Fifteen replacements on a two-helix minibinder for a core-binding domain

Our target today is a core-binding domain-containing protein from Oxalobacteraceae, and its sequence, possibly just one domain of the protein, reads: MASFRKHKSGWRVEIFVQGTRESGVFSTKAEASSWAAERESQLRRSDASGIVLEKTCPQAFERYRDEVSVHKKGARWETIRLAAIASHLVAGKKLGEYLIAEVTPDILGQWRDMRLKTVLGSTVNRDLNLISHVFTTARREWKWAAKSPTADVRRPKDPPPRDRLISQEEIDRICLALGYDGQFTPDVA
Against it we set a minibinder of 66 residues, and this is the sequence we start from: SEFEEFNREFLDFYDEVEYLLDNLNEAVFEDNEEAKEVIKEEFEEFKEEFVKKVEKFKEYKRREAQ

Computed backbone of the complex, before any changes:
């Protein structure tokens, strides 16, 4: 419960939450009250849940690589992909310079919009899936996040439904990209 | 059905190829030799998987023709 005291230079507020005592001095009572409410909420949430709020995105990426990616077929690929994602500039700094808690749906939305200028929507969706897996792991297994921000980010246009037939043009593109010598024709027409 | 499963798998190959191409383009633009090397290895593995899937599809078509 917060206690307020008018002081010659403003308002002093003291809070006591689960053994932690903190105080501040503010220009107005409204500022003091807002700080007290926010700080009490943070202390109760942190203490009750055990969530560690100071972890960074690189720490999450590194731990995910070491504990999750290592067990997957594409472990080396995920390492390269996470490093690339960490290097992307969003709102004036690299994602790799963000705290986990600072990566909001708004930040991810800005990242998505920047990426769409140079890559396909399906590429962005795959990177968002990887980011989502990292944040979900951080939330569920490590208590390094209170929530996963990817759930509130609108995805680029959905890919075509999987119930369509693959076209010969799409097959030809696969064959060209992989260097397949053209012995495959899916003669379905 | 078995045909629908093959079709879905070939659509997956297409999606993965486009993804790898986007990542290769990014790696080239950034002059990131390690990423380029890893991506090229992924293409080779994908080629091996694609060849196996194509052979299974040809076998399926032969069975269907009997």
């Amino acid at each position: 419960m917060a206690s307020f005291r008018k002081h010659k230079s403003g308002w002093r507020v003291e809070i006591f939450v689960q053994g932690t005592r903190e105080s501040g001095v503010f220009s107005t009572k409204a500022e003091a009250s807002s700080w007290a409410a926010e700080r009490e909420s943070q202390l109760r949430r942190s203490d009750a849940s055990g969530i560690v709020l100071e972890k960074t995105c690189p720490q999450a990426f590194e731990r995910y690589r070491d504990e999750v990616s290592v067990h997957k077929k594409g472990a080396r690929w995920e390492t390269i992909r996470l490093a690339a994602i960490a290097s992307h500039l969003v709102a004036g700094k690299k994602l790799g310079e963000y705290l986990i808690a600072e990566v909001t749906p708004d930040i991810l939305g800005q990242w998505r919009d920047m990426r769409l200028k140079t890559v396909l929507g399906s590429t962005v969706n795959r990177d968002l899936n990887l980011i989502s897996h990292v944040f979900t792991t951080a939330r569920r297994e490590w208590k390094w996040a209170a929530k996963s921000p990817t759930a509130d980010v609108r995805r680029p246009k959905d890919p075509p439904p999987r119930d369509r037939l693959i076209s010969q043009e799409e097959i030809d593109r696969i064959c060209l990209a992989l260097g397949y010598d053209g012995q495959f024709t899916p003669d379905v027409a | 059905s078995e045909f629908e499963e093959f079709n879905r798998e070939f659509l997956d190959f297409y999606d993965e190829v486009e993804y790898l191409l986007d990542n290769l383009n990014e790696a080239v633009f950034e002059d990131n030799e390690e990423a380029k090397e890893v991506i090229k290895e992924e293409f080779e593995e994908f080629k091996e998987e694609f060849v196996k899937k194509v052979e299974k599809f040809k076998e399926y078509k032969r069975r269907e023709a009997q």

Every structure here is a computed model, and whether a replacement helps, hurts or changes nothing is also a computed judgment; nothing was measured at the bench. Domains of this kind are best known from tyrosine recombinases, where they help hold DNA.

The site on the target mixes greasy and charged surface. Trp77 and Ile80 lie on one helix, Ile174 and Leu178 on another, and Phe184 on a loop. Around them sit many arginines, among them Arg76, Arg81, Arg115, Arg126, Arg162 and Arg173. The binder answers with two helices. In the starting model, helix 1 brings Phe10, Tyr14 and Tyr19 along with acidic residues such as Glu16, Glu18 and Glu26, which pair with target arginines. Helix 2 brings a largely greasy face, including Phe43, Phe46, Phe50 and Phe57. We change one residue at a time, always on the running best.

We begin on helix 2 with F46T. This variant is predicted to bind better than the starting design, so it becomes the running best. Phe46 rests on the target's Leu178, and Thr46 still does. The contacts therefore don't explain the gain; perhaps a smaller, more polar side chain simply suits this spot better.

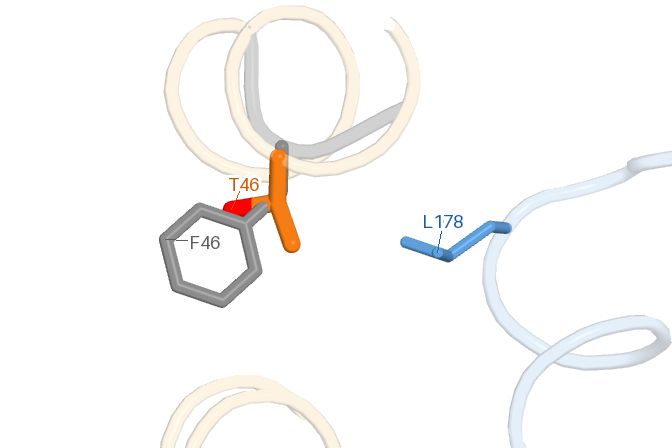
Close-up of F46T, with the old side chain in gray, the new one in orange and the target's Leu178 in blue. In every panel, a dashed line is a polar contact in that particular model; the discussion ignores those that don't recur across predictions.

Next, also on helix 2, comes A35I. Predicted binding is reduced, and the running best stays as it is. Ala35 only grazes the target's Ile80, whereas Ile35 packs against it properly. More greasy contact would normally look attractive, so the contact list doesn't account for the loss. The extra bulk may be unwelcome here, but that is a guess.

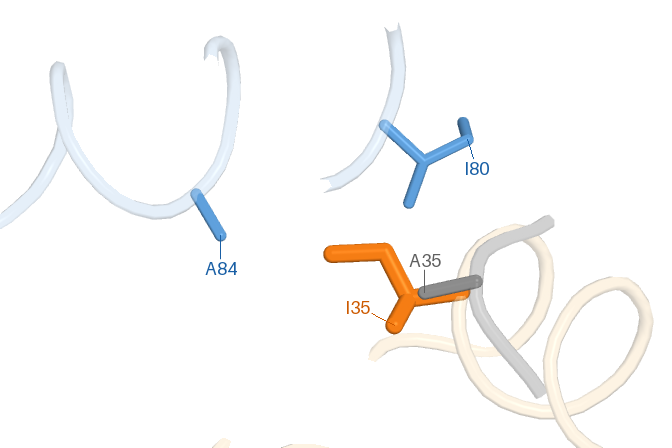
Close-up of A35I, with the target's Ile80 and Ala84.

On helix 1 we try Y14F, which removes a hydroxyl and keeps the ring. Predicted binding is unchanged, and the replacement is not carried forward. Tyr14 lies against the target's Glu170, Arg173 and Ile174, and Phe14 covers the same three residues. The hydroxyl seems to contribute little, which fits the fact that it makes no hydrogen bond to the target in the model.

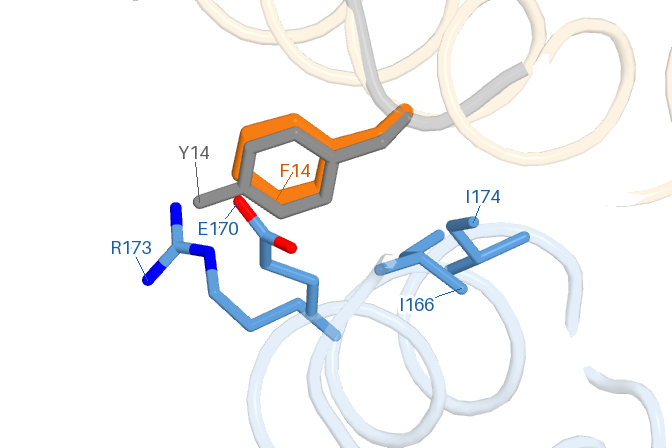
Close-up of Y14F, with the target's Ile166, Glu170, Arg173 and Ile174.

Further along helix 1 is D22Y. It ranks lower in predicted binding, so we keep Asp22. That residue touches the target's Val119 and Thr123, and hydrogen-bonds to Thr123 and to the backbone of Leu120. Tyr22 instead hydrogen-bonds to Arg115 and packs on Arg115 and Val119. The new contacts apparently don't make up for losing a small, charged side chain.

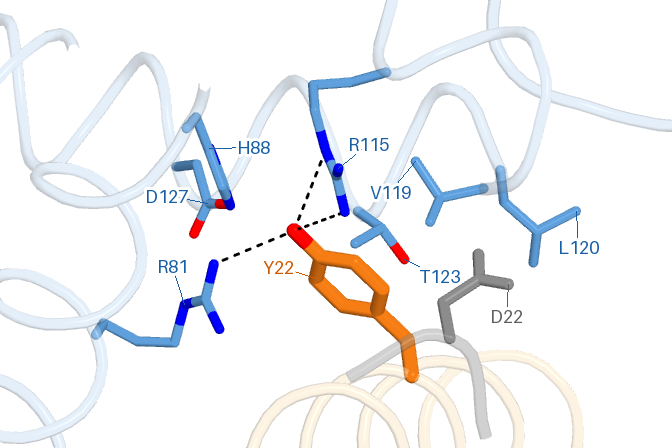
Close-up of D22Y, with the target's Arg81, His88, Arg115, Val119, Leu120, Thr123 and Asp127.

Now F10Y, near the start of helix 1, which adds a hydroxyl to a ring. This one is predicted to be strongly damaging, and Phe10 stays. Phe10 packs on the target's Ile166 and Phe184; Tyr10 holds on to Ile166, picks up Leu165 and loses Phe184. A likely reading is that a polar hydroxyl is poorly placed among such greasy neighbors.

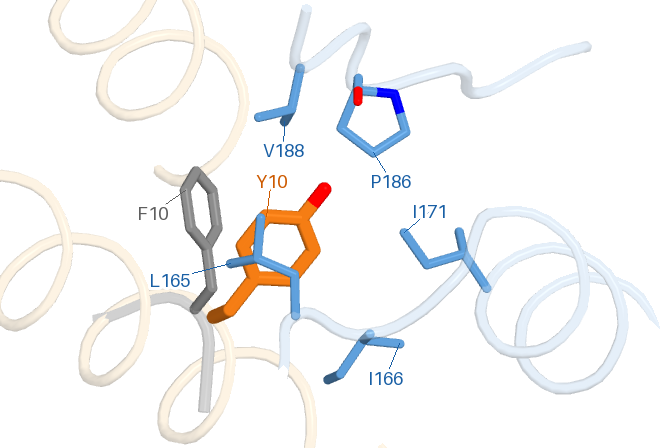
Close-up of F10Y, with the old binder laid onto the new pose and the target's Leu165, Ile166, Ile171, Pro186 and Val188.

Back on helix 2, we look at K47Y. Predicted binding is much reduced, and the running best keeps Lys47. The lysine packs on the target's Leu178 and hydrogen-bonds to the backbone of Gly179. Tyr47 keeps the first contact and loses the second. Elsewhere, the salt bridge between the binder's Glu18 and the target's Arg173 disappears too. From this variant alone, we can't tell whether the missing lysine or the added ring is to blame.

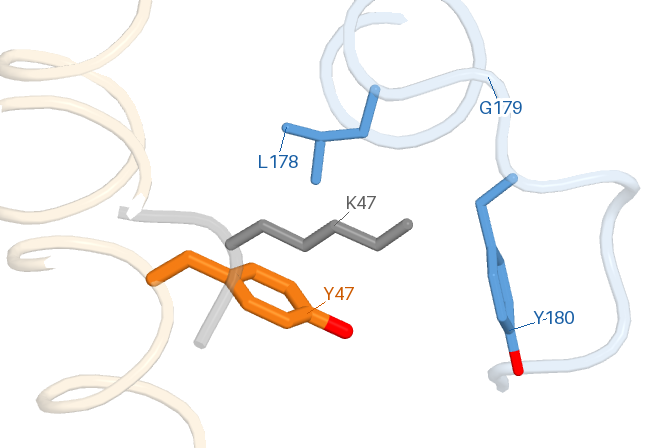
Close-up of K47Y, with the target's Leu178, Gly179 and Tyr180.

Three residues on, the replacement is F50M. It is predicted to bind far worse, and Phe50 remains. Phe50 touches the target's Ile174, Cys175, Leu178, Tyr180 and Phe184, while Met50 settles against none of them in the model. Methionine is greasy too, so greasiness alone seems not to be enough; the likely loss is the broad aromatic ring.

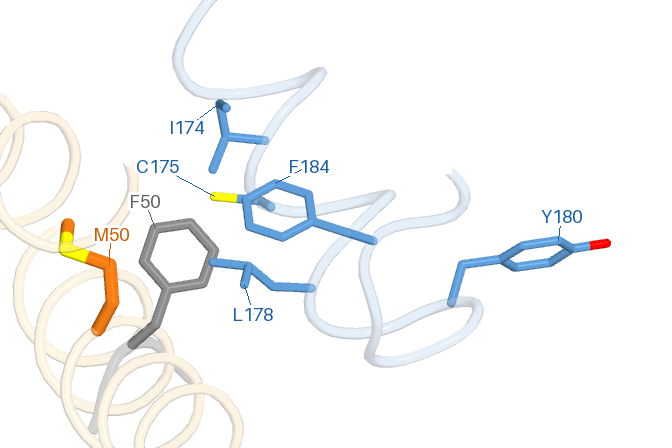
Close-up of F50M, with the target's Ile174, Cys175, Leu178, Tyr180 and Phe184.

We return to position 47 with K47E, which reverses the charge. This variant is predicted to be tolerated, coming out level with the running best, which is left alone. Glu47 still packs on the target's Leu178 but, like Tyr47, gives up the hydrogen bond to Gly179. Losing that bond therefore can't by itself explain the poor showing of tyrosine. The bulky ring is the likelier problem.

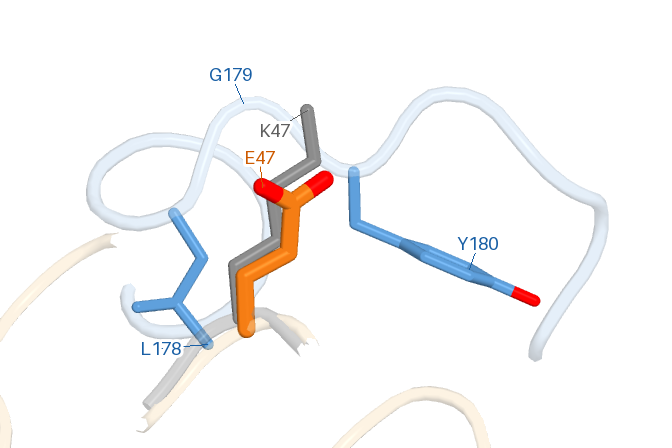
Close-up of K47E, with the target's Leu178, Gly179 and Tyr180.

We also return to position 14, this time with Y14Q. The replacement is predicted to be severely damaging, and Tyr14 stays. Gln14 leaves the target's Glu170, Arg173 and Ile174 and only brushes Arg164 and Ile166, and the whole binder shifts in the model. Phe10 also loses the target's Phe184. Set beside the harmless Y14F, this suggests that the aromatic ring is what matters here.

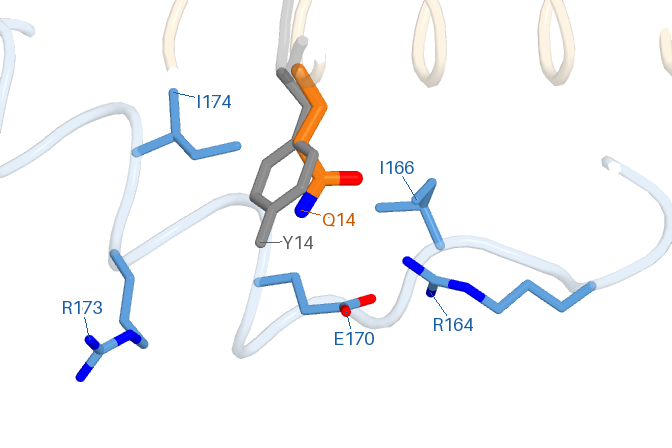
Close-up of Y14Q, with the target's Arg164, Ile166, Glu170, Arg173 and Ile174.

Near the front of helix 1 we test F3Y. Predicted binding is about the same, and Phe3 is retained. In the running best, Phe3 packs on the target's Leu165. Tyr3 moves over to Asp187, packing on it and hydrogen-bonding to its backbone. One contact seems to stand in for the other, so this edge of the site looks open to either ring.

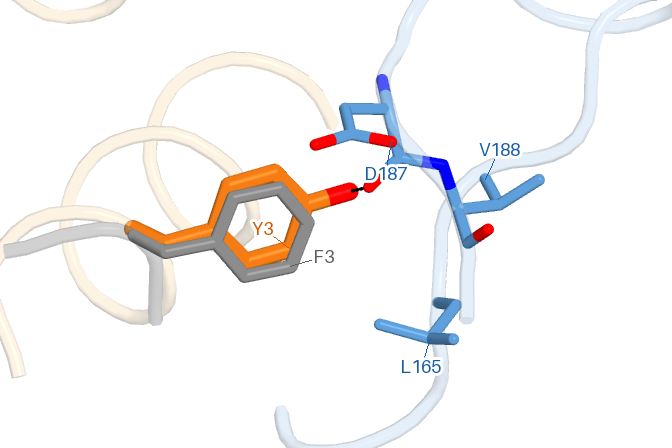
Close-up of F3Y, with the target's Leu165, Asp187 and Val188.

L11I, also on helix 1, trades one greasy side chain for another of the same size. It neither gains nor loses in predicted binding, and we keep Leu11. Both residues lie against the target's Arg164 and Ile166, so the even result is what similar chemistry would lead us to expect.

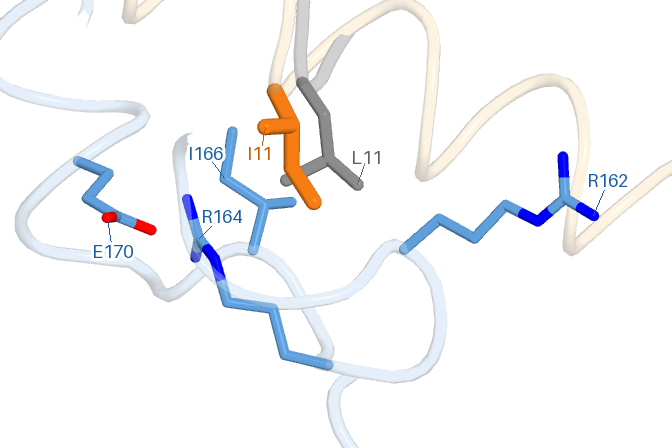
Close-up of L11I, with the target's Arg162, Arg164, Ile166 and Glu170.

The next replacement is N23A, toward the far end of helix 1. It is predicted to be advantageous, and it joins F46T in the running best. Asn23 packs on the target's Trp77 and Arg81 and hydrogen-bonds to Arg81; Ala23 keeps only Trp77. A lost hydrogen bond would not suggest a gain. However, the binder's Tyr19 now packs on Arg81 and Asp127, and the smaller alanine may leave it room to do so.

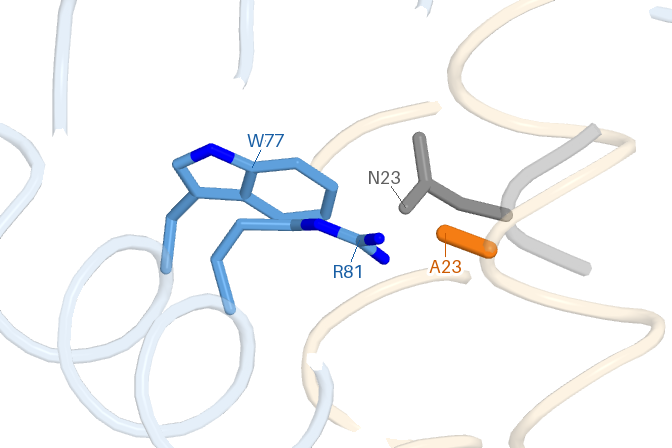
Close-up of N23A, with the target's Trp77 and Arg81.

Near the end of helix 2 comes K61R, one positive charge for another. Predicted binding holds steady, and Lys61 stays. The lysine hardly reaches the target's Asp187, and Arg61 makes only glancing contact with Asp187, Val188 and Ala189. With so little contact either way, the side chain probably has little influence.

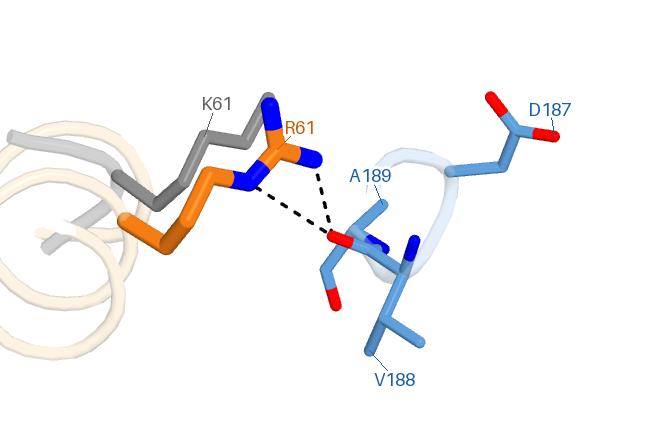
Close-up of K61R, with the target's Asp187, Val188 and Ala189.

In the middle of helix 2 we try F43L. The variant is predicted to bind as well as the running best, no better, and so Phe43 stays. Phe43 packs on the target's Ala177, while Leu43 merely skims Ala177 and Leu178. The ring at this position appears dispensable, unlike the one at position 50.

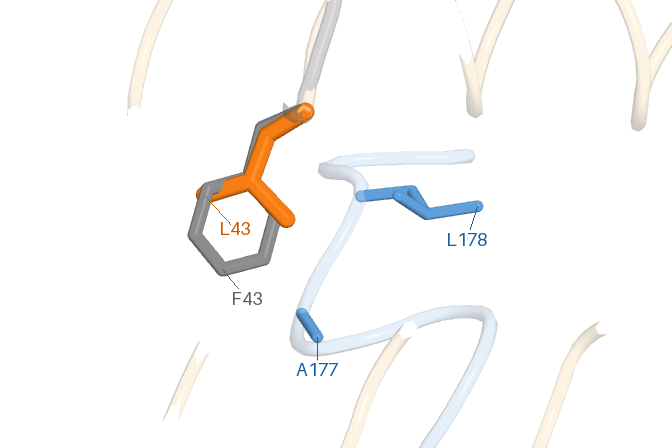
Close-up of F43L, with the target's Ala177 and Leu178.

On helix 1 again, D12N removes a negative charge and barely alters the size. Predicted binding drops sharply, and Asp12 is kept. Asp12 forms a salt bridge with the target's Arg162. Asn12, being neutral, cannot; it hydrogen-bonds to Arg126 instead, through both its side chain and its backbone. The lost charge pairing is the likeliest reason for the drop.

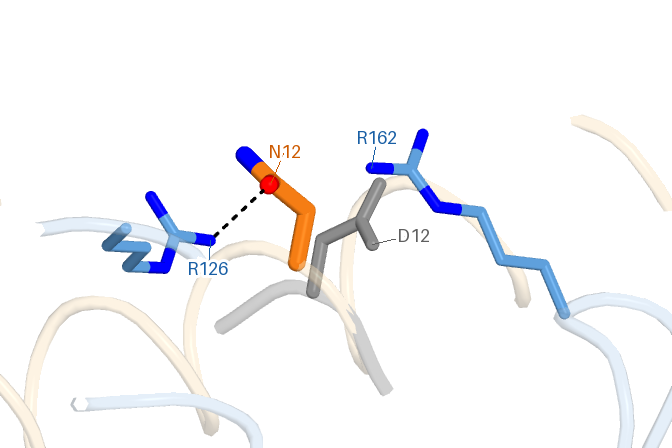
Close-up of D12N, with the target's Arg126 and Arg162.

That completes the series, and the best design is the starting sequence with F46T/N23A, predicted to bind far better than the start: SEFEEFNREFLDFYDEVEYLLDALNEAVFEDNEEAKEVIKEEFEETKEEFVKKVEKFKEYKRREAQ

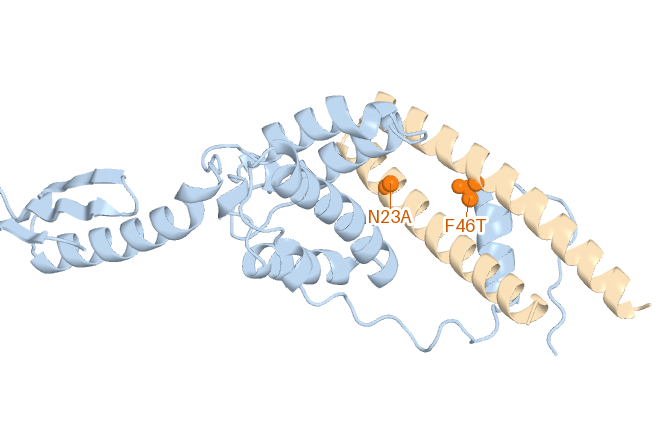
The whole final complex, with the target in pale blue, the binder in pale orange and the side chains that differ from the start as orange spheres.

So what does this target want from a binder? The predictions favor aromatic side chains at three positions. Position 10 wants phenylalanine rather than tyrosine, against Ile166 and Phe184. Position 14 accepts either of those, against Glu170, Arg173 and Ile174, but not glutamine. Position 50 wants phenylalanine rather than methionine, in the greasy patch around Leu178 and Phe184.

They also favor negative charge facing the target's arginines. Asp12, opposite Arg162, is the tested case. Glu16, Glu18, Glu26 and Glu41 form similar pairs in the final model, but no variant replaces them, so their importance is only expected. At position 22, aspartate is preferred to tyrosine.

Some places seem to want restraint. Alanine does better than isoleucine at 35 and better than asparagine at 23, and threonine does better than phenylalanine at 46, though the contacts don't fully explain any of these. Position 47 takes lysine or glutamate, but a tyrosine there is best avoided. Positions 3, 11, 43 and 61 tolerate the close relatives tried, which makes them reasonable places to vary for other reasons. And a longer list of contacts is no guarantee: A35I adds one and is predicted to do worse, while N23A gives up a hydrogen bond and is predicted to do better.